Substitutions in a minibinder against a Gfo/Idh/MocA-like protein

The target is the Gfo/Idh/MocA-like oxidoreductase N-terminal domain-containing protein from Mycobacteriales.

Target sequence: MTARRRPRAIVVGATFGAIYAEALAAPNSPVELVGLVSTGSAASAELADRLGVPLHTRLDSLPSTDIAFVVVRSGVVGGEGVQISEQLLARGIHVMQEQPVHADEILSLLRVAKKNAVLYGVNDFYSRVAPVRQFIRAAKTLDKQSPIRYVHGRSAIHVAYPLFIILSKVVGPLTPARITVPHPTDSGPFVAGRLVLGDVTVDLLIQNELCASDPDSQLRLLHAITVGSDAGELVLAHTHGSTRWHRRPRAEAAVPVDSAAPIAELVGTAFEPTAAEVRNKLWPEAIRCAAKDFVESIDRSRSPMSQRFVRAARLWSDFTSALGPAQPIERETPILLSAADLTNDTDSQGTFSDNSGQIEAVNSSHNG

Starting minibinder sequence: MSETLRRLIEDFEKGGPAFDLFKEARRRFGDDLDKAAEYVAEDAPIYKPVDEKEMLRIIKKILKENKDKLLS

Predicted starting complex, target first:
Amino acid sequence: MTARRRPRAIVVGATFGAIYAEALAAPNSPVELVGLVSTGSAASAELADRLGVPLHTRLDSLPSTDIAFVVVRSGVVGGEGVQISEQLLARGIHVMQEQPVHADEILSLLRVAKKNAVLYGVNDFYSRVAPVRQFIRAAKTLDKQSPIRYVHGRSAIHVAYPLFIILSKVVGPLTPARITVPHPTDSGPFVAGRLVLGDVTVDLLIQNELCASDPDSQLRLLHAITVGSDAGELVLAHTHGSTRWHRRPRAEAAVPVDSAAPIAELVGTAFEPTAAEVRNKLWPEAIRCAAKDFVESIDRSRSPMSQRFVRAARLWSDFTSALGPAQPIERETPILLSAADLTNDTDSQGTFSDNSGQIEAVNSSHNG
Amino acid sequence: MSETLRRLIEDFEKGGPAFDLFKEARRRFGDDLDKAAEYVAEDAPIYKPVDEKEMLRIIKKILKENKDKLLS
């Protein structure tokens, strides 16, 4: 569908922003990438040349621009990304800013956007990757039929902001909210905390560690999320993994159990991507999804932001404040293991050297 | 009336996404209009900060006055 002219877009930031630029330069992009903005490193210059767009090192000489994607590391409060977003909005450019953005910053930027007759949005990124979109749709379908009563979640601190946005999409009311972190200074890699959001109990294990020299190193995970209702549990064990439906082990004696139903079954499309597939396919598709939604918002003059998003951002900052500061850790080289390594019996005295090769298969499936 | 609320009402009246939001609030919370109104207010698009008490009051009025249309 290329009958209408695509909005002209820039990307501000060249580190994580390189992924945005590559995604938005693709032929199926909802926008036309017309420039990069960065500090002017050799890497960003090479990227701009490869993509066939100008590199800018200042905001005052930009091409005609409809949309800016601001992908600059935002620190705590008033980071460079917020200031850049404000300047672009004030020039009548629609802005989508990469997470995290604090609740009060969002509200402030919405005022600037309104004053200048443009839109402002935040991309939390991970709620738009295909495996997570599938999980969210399934969770919403579950909640309509059997209300979600509890959530178990795990995340690294670096990606906790998207965890709270995902929670906001699968939990009903976010208020009243109570936060409890009973042991903020344990020696393990994870700190336990609880939120009670309306009637839903949320138990989280957050890896609250930071390697100062390389903040993205030493992560043990991105996200793992289980939502539970009276009907069973819906499980996303990895941000980029499959969704599984876990039936309750037993029903009440008076309620028939479907003995032919799988105990745990795949919901929708299976996902077992490589790291390369995540970087080169799933993440660019998530960025194009976010960009498409933003273009649709612009076409309808409809804000992409809601009070739910703002409340989720506030829950994130309140919860992470309750966790306390991240434990400083040193860079360590992990032992690298594959799934095959975990199934090999390398110390067996004869488990795999038995020449008889006794193989027994039990086929009890009657419905495939 | 705030811009956020005006646009919400207009979108509701045109049968757009706001209508679906009101319908979902009724399905989820029935006659608990306080919870239904908070649900609508939470998911409504925002264009600048709003007076939440006034917004909730008007949303509850719409939920009450349109019960049959929203449950059909």

Every structure and every effect on binding described here comes from computation, not from experiment.

Q: Binder Y39, in helix 3, makes no consistent contact with the target. If Y39W were adopted, would it be worth keeping?

A: No, predicted binding declines, and the starting design remains the incumbent, the best so far. The variant cannot be placed reliably on the target, so its contacts offer no explanation.

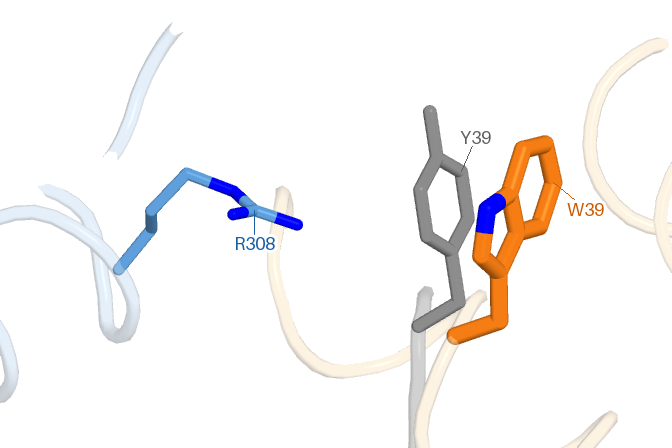
Y39W is shown with target R308, with the old side chain in gray, the new one in orange and the target in blue. Only one of the repeated predictions is pictured each time, with dashes for its possible hydrogen bonds; some don't hold up in repeat predictions, and the text doesn't count them.

Q: Binder P17, in helix 2, rests against target R302. Is P17Y worth making?

A: Probably not; binding is predicted to fall sharply. No dependable bound arrangement emerges. A large aromatic ring may not fit where the compact proline sits, or the binder may rely on proline to shape its backbone here.

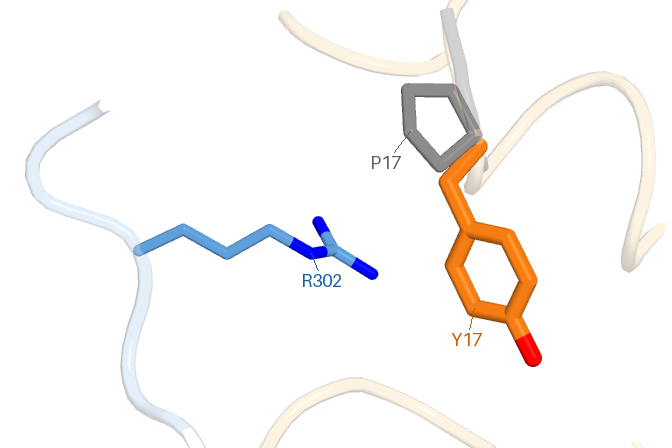
P17Y is shown with target R302, with the variant laid onto the earlier design's pose.

Q: Binder R7, in helix 1, lies against target S301 and hydrogen-bonds to its backbone. Would R7M compromise the binder's hold?

A: Yes, the predicted hold is far weaker, and the variant's position is uncertain. Methionine keeps much of arginine's length but cannot donate a side-chain hydrogen bond, a plausible reason for the loss.

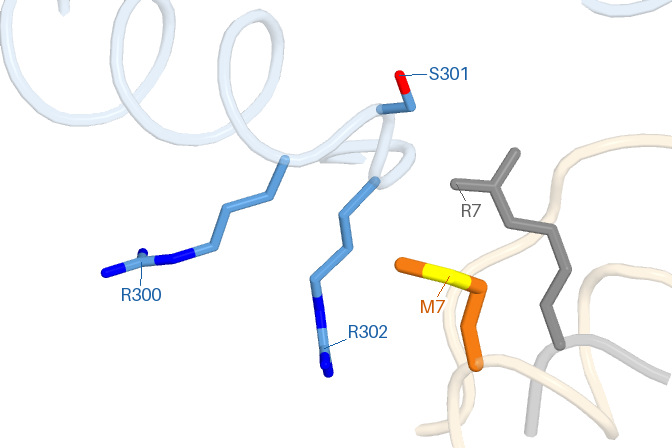
R7M is shown with target R300, S301 and R302.

Q: Binder E42, in helix 3, forms salt bridges with target R308 and R311 and hydrogen-bonds to the backbone of L174. Its own backbone bonds to those of target Q307 and R308. Would E42D give a stronger or weaker binder?

A: Weaker, by prediction. The new contacts cannot be assigned with confidence. Aspartate keeps the charge but is one carbon shorter, which may put its carboxylate in a less suitable place.

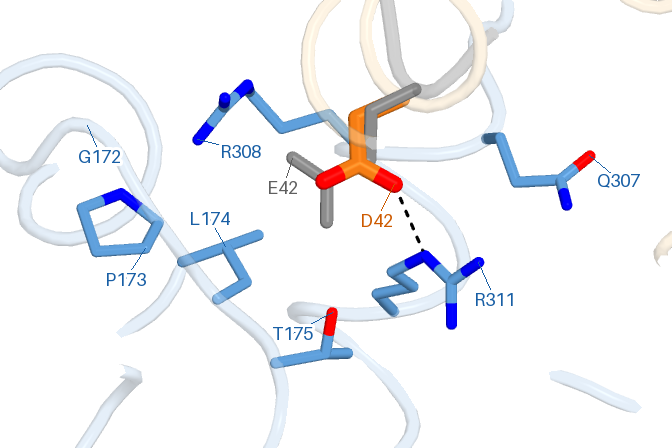
E42D is shown with target residues including L174, Q307, R308 and R311.

Q: Binder I46, in the loop after helix 3, nestles against target L110, M305 and S306, with backbone hydrogen bonds to S303 and M305. True or false: I46L would cost some binding.

A: False; a large gain is predicted, and this variant becomes the incumbent. L46 keeps both hydrogen bonds and packs against target L110, S306 and Q307. Elsewhere, binder K35 gains a salt bridge with target D199, binder E42 trades packing against target R308 for P173, and binder P45 loses contact with target S303. Leucine branches farther from the backbone than isoleucine, which may let the loop seat better.

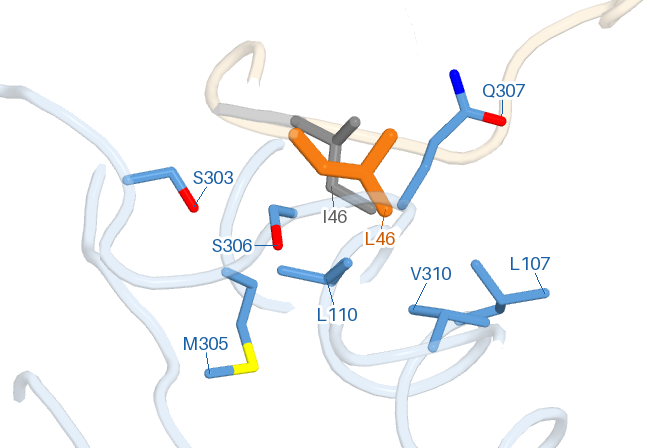
I46L is shown with target residues including L110, S303, M305, S306 and Q307.

Q: In the incumbent, binder E42 lies against target P173, L174 and R311 and retains its salt bridges and hydrogen bonds. Should I expect E42S to boost binding?

A: No, expect about the same binding, and the incumbent keeps E42. Serine gives up both salt bridges and the bond to target L174, but preserves the backbone bonds to Q307 and R308, packs against R308 and hydrogen-bonds to R311. This suggests that a small polar residue can substitute for the charge.

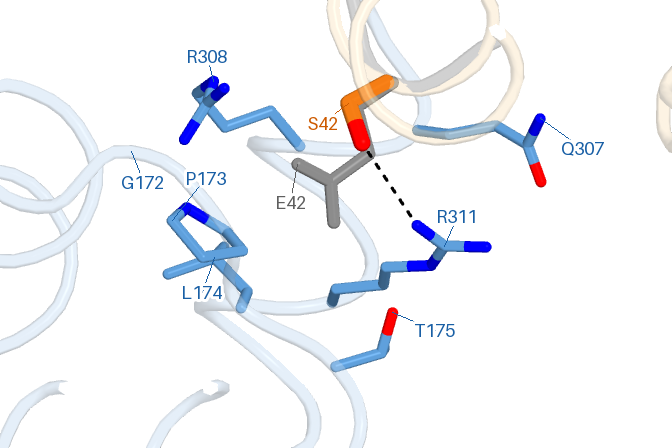
E42S is shown with target residues including P173, L174, R308 and R311.

Q: Binder E3, in helix 1, sits against target K114. If E3R were adopted, would it be worth keeping?

A: No, predicted binding drops steeply. R3 still touches target K114, and contacts even appear elsewhere, including a salt bridge from binder D11 to target R302. Those contacts do not explain the drop. A likely cause is repulsion, since the substitution puts a positive charge beside a lysine.

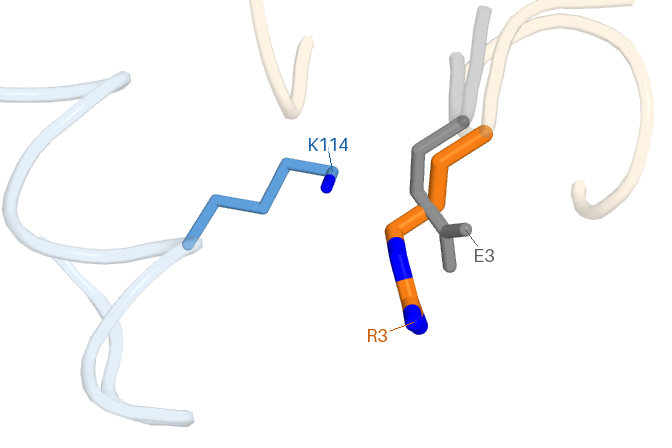
E3R is shown with target K114.

Q: Binder L46 fits against target L110, S306 and Q307 while its backbone bonds to S303 and M305. Is L46F worth making in this loop?

A: Probably not; a large fall in binding is predicted, with no trustworthy placement on the target. The rigid ring may be too bulky. Isoleucine and phenylalanine both trail leucine by a wide margin, so the site appears to select for shape among hydrophobic side chains.

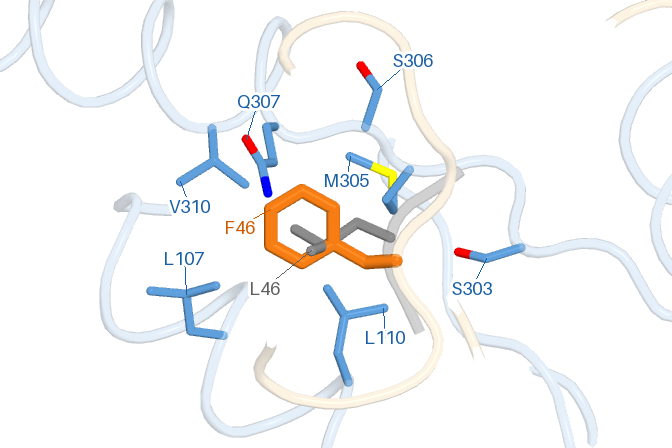
L46F is shown with target residues including L107, L110, S306 and Q307.

Q: Binder E42 bridges to target R308 and R311 and reaches the backbone of L174. With leucine now at binder position 46, would E42D compromise the hold?

A: Yes, the modelled hold weakens. D42 keeps the backbone bonds and the salt bridge to target R311, and packs against R308, but loses the R308 salt bridge and the contacts with P173 and L174. Serine loses those too at no clear cost, so they cannot be the whole reason. Perhaps a charge held close to the backbone sheds water without finding enough partners in return.

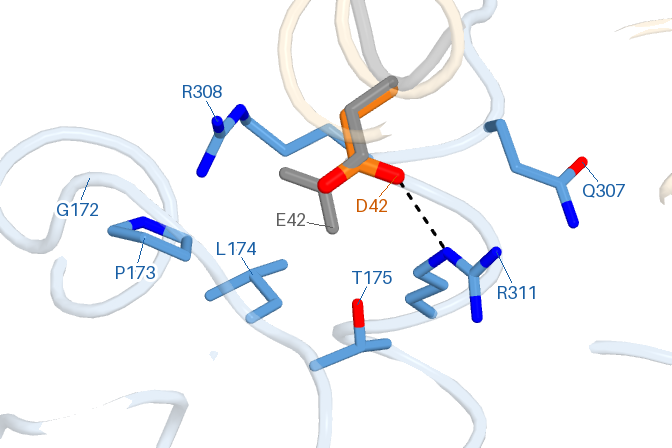
E42D is shown with target residues including P173, L174, R308 and R311.

Q: Binder F29, in helix 2, leans on target P173. Would F29D give a stronger or weaker binder?

A: Much weaker, in the prediction. D29 has no lasting target contact. Although some contacts form elsewhere, binder R28 loses its salt bridge with target D143, and binder E38 loses its links to target T175 and R311. Aromatic rings pair well with proline, and this one may also help position the surrounding helices.

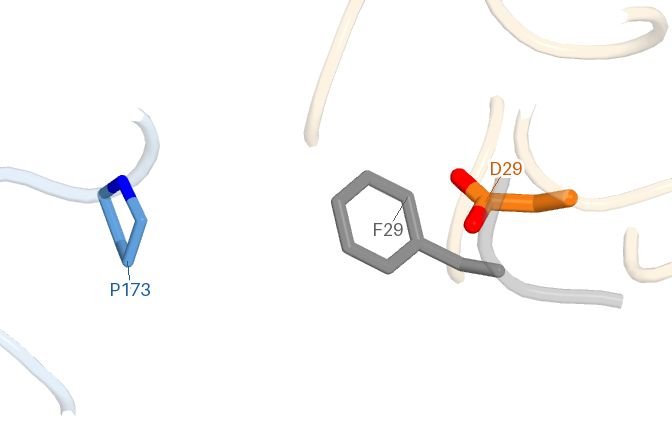
F29D is shown with target P173.

Q: Binder A44, in the loop, only grazes target M305, S306 and Q307. True or false: A44Y would cost some binding.

A: False; predicted binding is about the same, and the incumbent stands. Y44 merely brushes target M305 and S306. Added packing elsewhere, such as binder E52 against target Q307, brings no clear benefit. The ring seems to be accommodated without finding a useful partner.

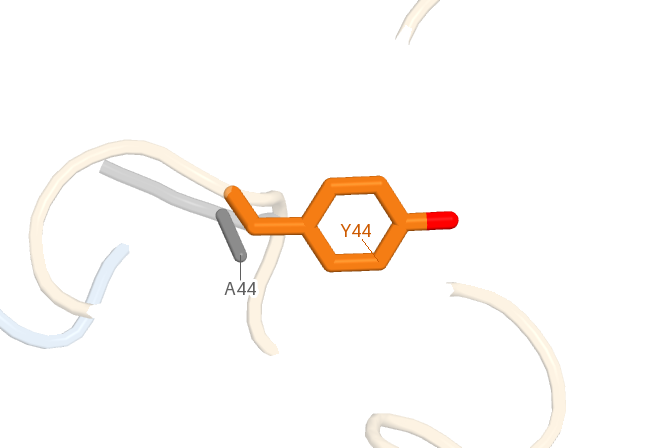
A44Y is shown with no target residue close enough to be drawn.

Q: Binder K48, also in the loop, makes only glancing contact with target L110. Should I expect K48E to boost binding?

A: Yes, a boost is predicted, and K48E joins I46L in the incumbent. E48 packs against target K114 and forms a salt bridge with it, while binder E42 regains packing against target R308. Charge pairing is the likely reason, in agreement with the E3R step beside the same lysine.

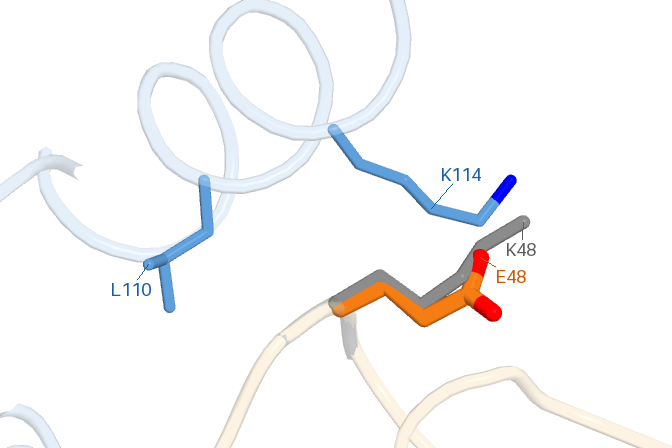
K48E is shown with target L110 and K114.

Q: Binder P49, in the loop, rests on L107 and R111 of a target helix. If P49L were adopted, would it be worth keeping?

A: No, computed binding declines. L49 only skims target L107 and no longer meets R111. Leucine offers more hydrophobic surface, but proline's rigid ring probably holds the loop in a shape that meets this helix.

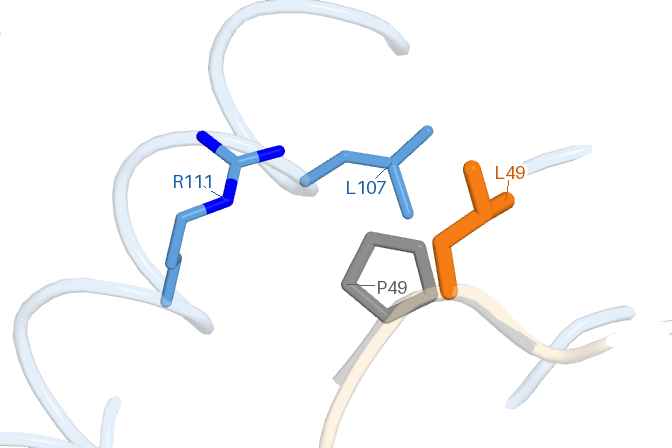
P49L is shown with target L107 and R111.

Q: Binder Y47, in the loop, lies along target R302 and S303 and hydrogen-bonds to the S303 backbone. Is Y47K worth making?

A: Probably not; binding is predicted to fall a long way. K47 finds a hydrogen bond to the backbone of target S301 but loses the tyrosine's contacts. The missing ring probably matters, and a positive charge near target R302 may add to the cost.

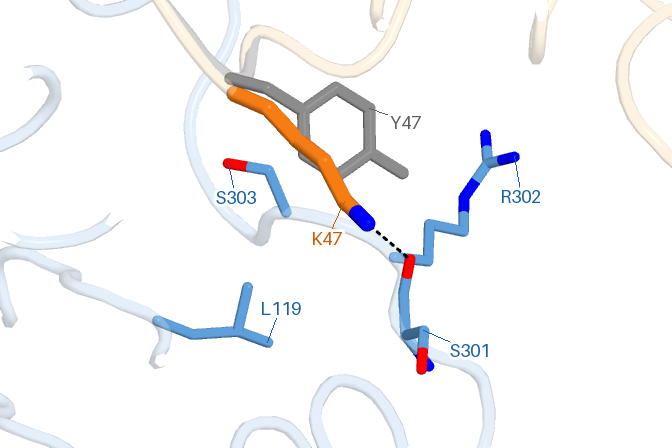
Y47K is shown with target L119, S301, R302 and S303.

Q: Take the same binder Y47, with its contacts to target R302 and S303. Would Y47D compromise the hold?

A: Yes, the predicted hold loosens, though less than with lysine. D47 makes only faint contact with target L110, K114 and S303. A negative charge may be less unwelcome on this basic surface, but neither charged residue reproduces the tyrosine's packing.

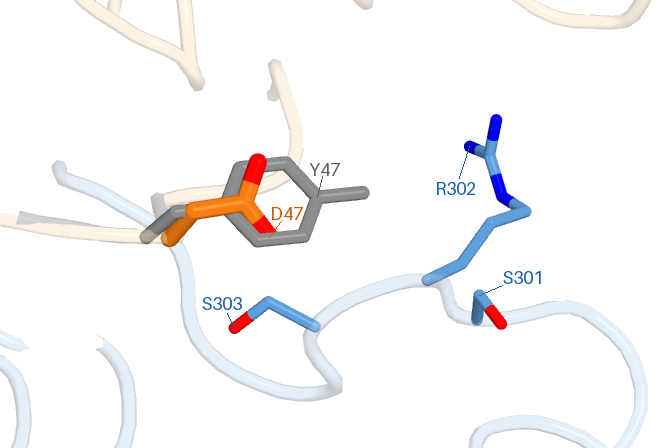
Y47D is shown with target S301, R302 and S303.

Q: Binder A41, in helix 3, just reaches target Q307. Would A41L give a stronger or weaker binder?

A: Stronger, by prediction, and A41L enters the incumbent. L41 itself touches target Q307 and R311 only lightly. Binder E38 now packs against target P173 and T175 in place of its hydrogen bond to T175, and binder E42 loses its backbone bond to target Q307. The benefit may come indirectly from how helix 3 sits, but the contacts do not settle it.

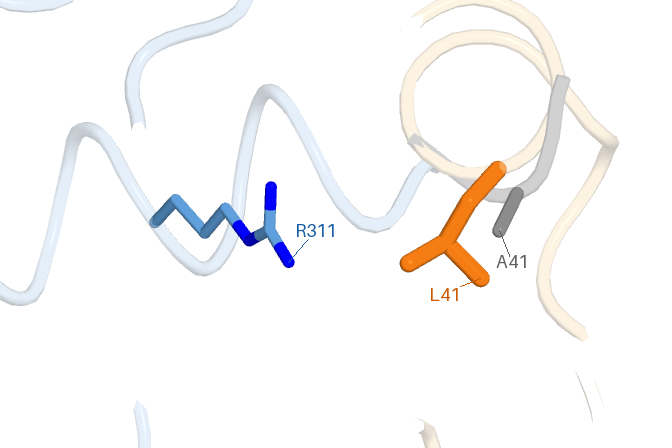
A41L is shown with target R311.

The best design overall carries A41L + I46L + K48E. Its interface is modelled with confidence, and it is predicted to bind far better than the start.

Final sequence: MSETLRRLIEDFEKGGPAFDLFKEARRRFGDDLDKAAEYVLEDAPLYEPVDEKEMLRIIKKILKENKDKLLS

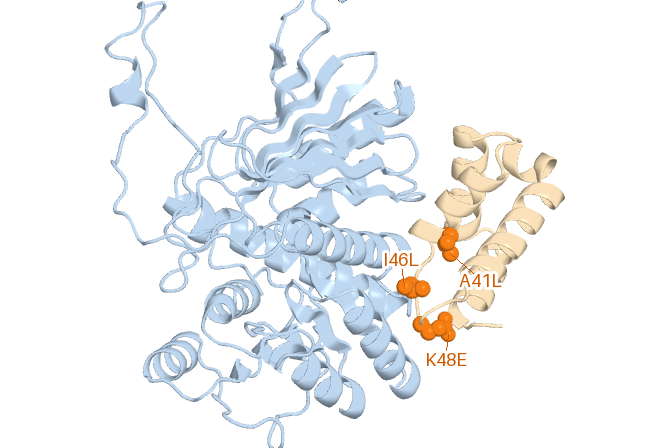
The whole final complex is shown with the target in pale blue, the binder in pale orange and the side chains that differ from the start as orange spheres.

The predictions favor a closely fitted binder loop at positions 46 to 49. Leucine suits position 46, against target L110 and S306, with its backbone bonded to S303 and M305. Tyrosine suits 47, along target R302 and S303. Glutamate at 48 pairs with target K114, and proline at 49 meets target L107 and R111.

In the binder's helices, they favor E3 beside target K114, R7 at the backbone of target S301, F29 on target P173, and leucine over alanine at 41. Binder E38, E42, D43 and E52 form an acidic patch facing target R308 and R311. Of these, only position 42 is varied here, and serine serves about as well as glutamate.

The predictions argue against positive charge at binder positions 3, 47 and 48, aspartate at 29, 42 or 47, methionine at 7, and larger residues in place of the prolines at 17 and 49. Extra aromatic bulk is no shortcut either: it is roughly neutral at 44 and lowers predicted binding at 39 and 46.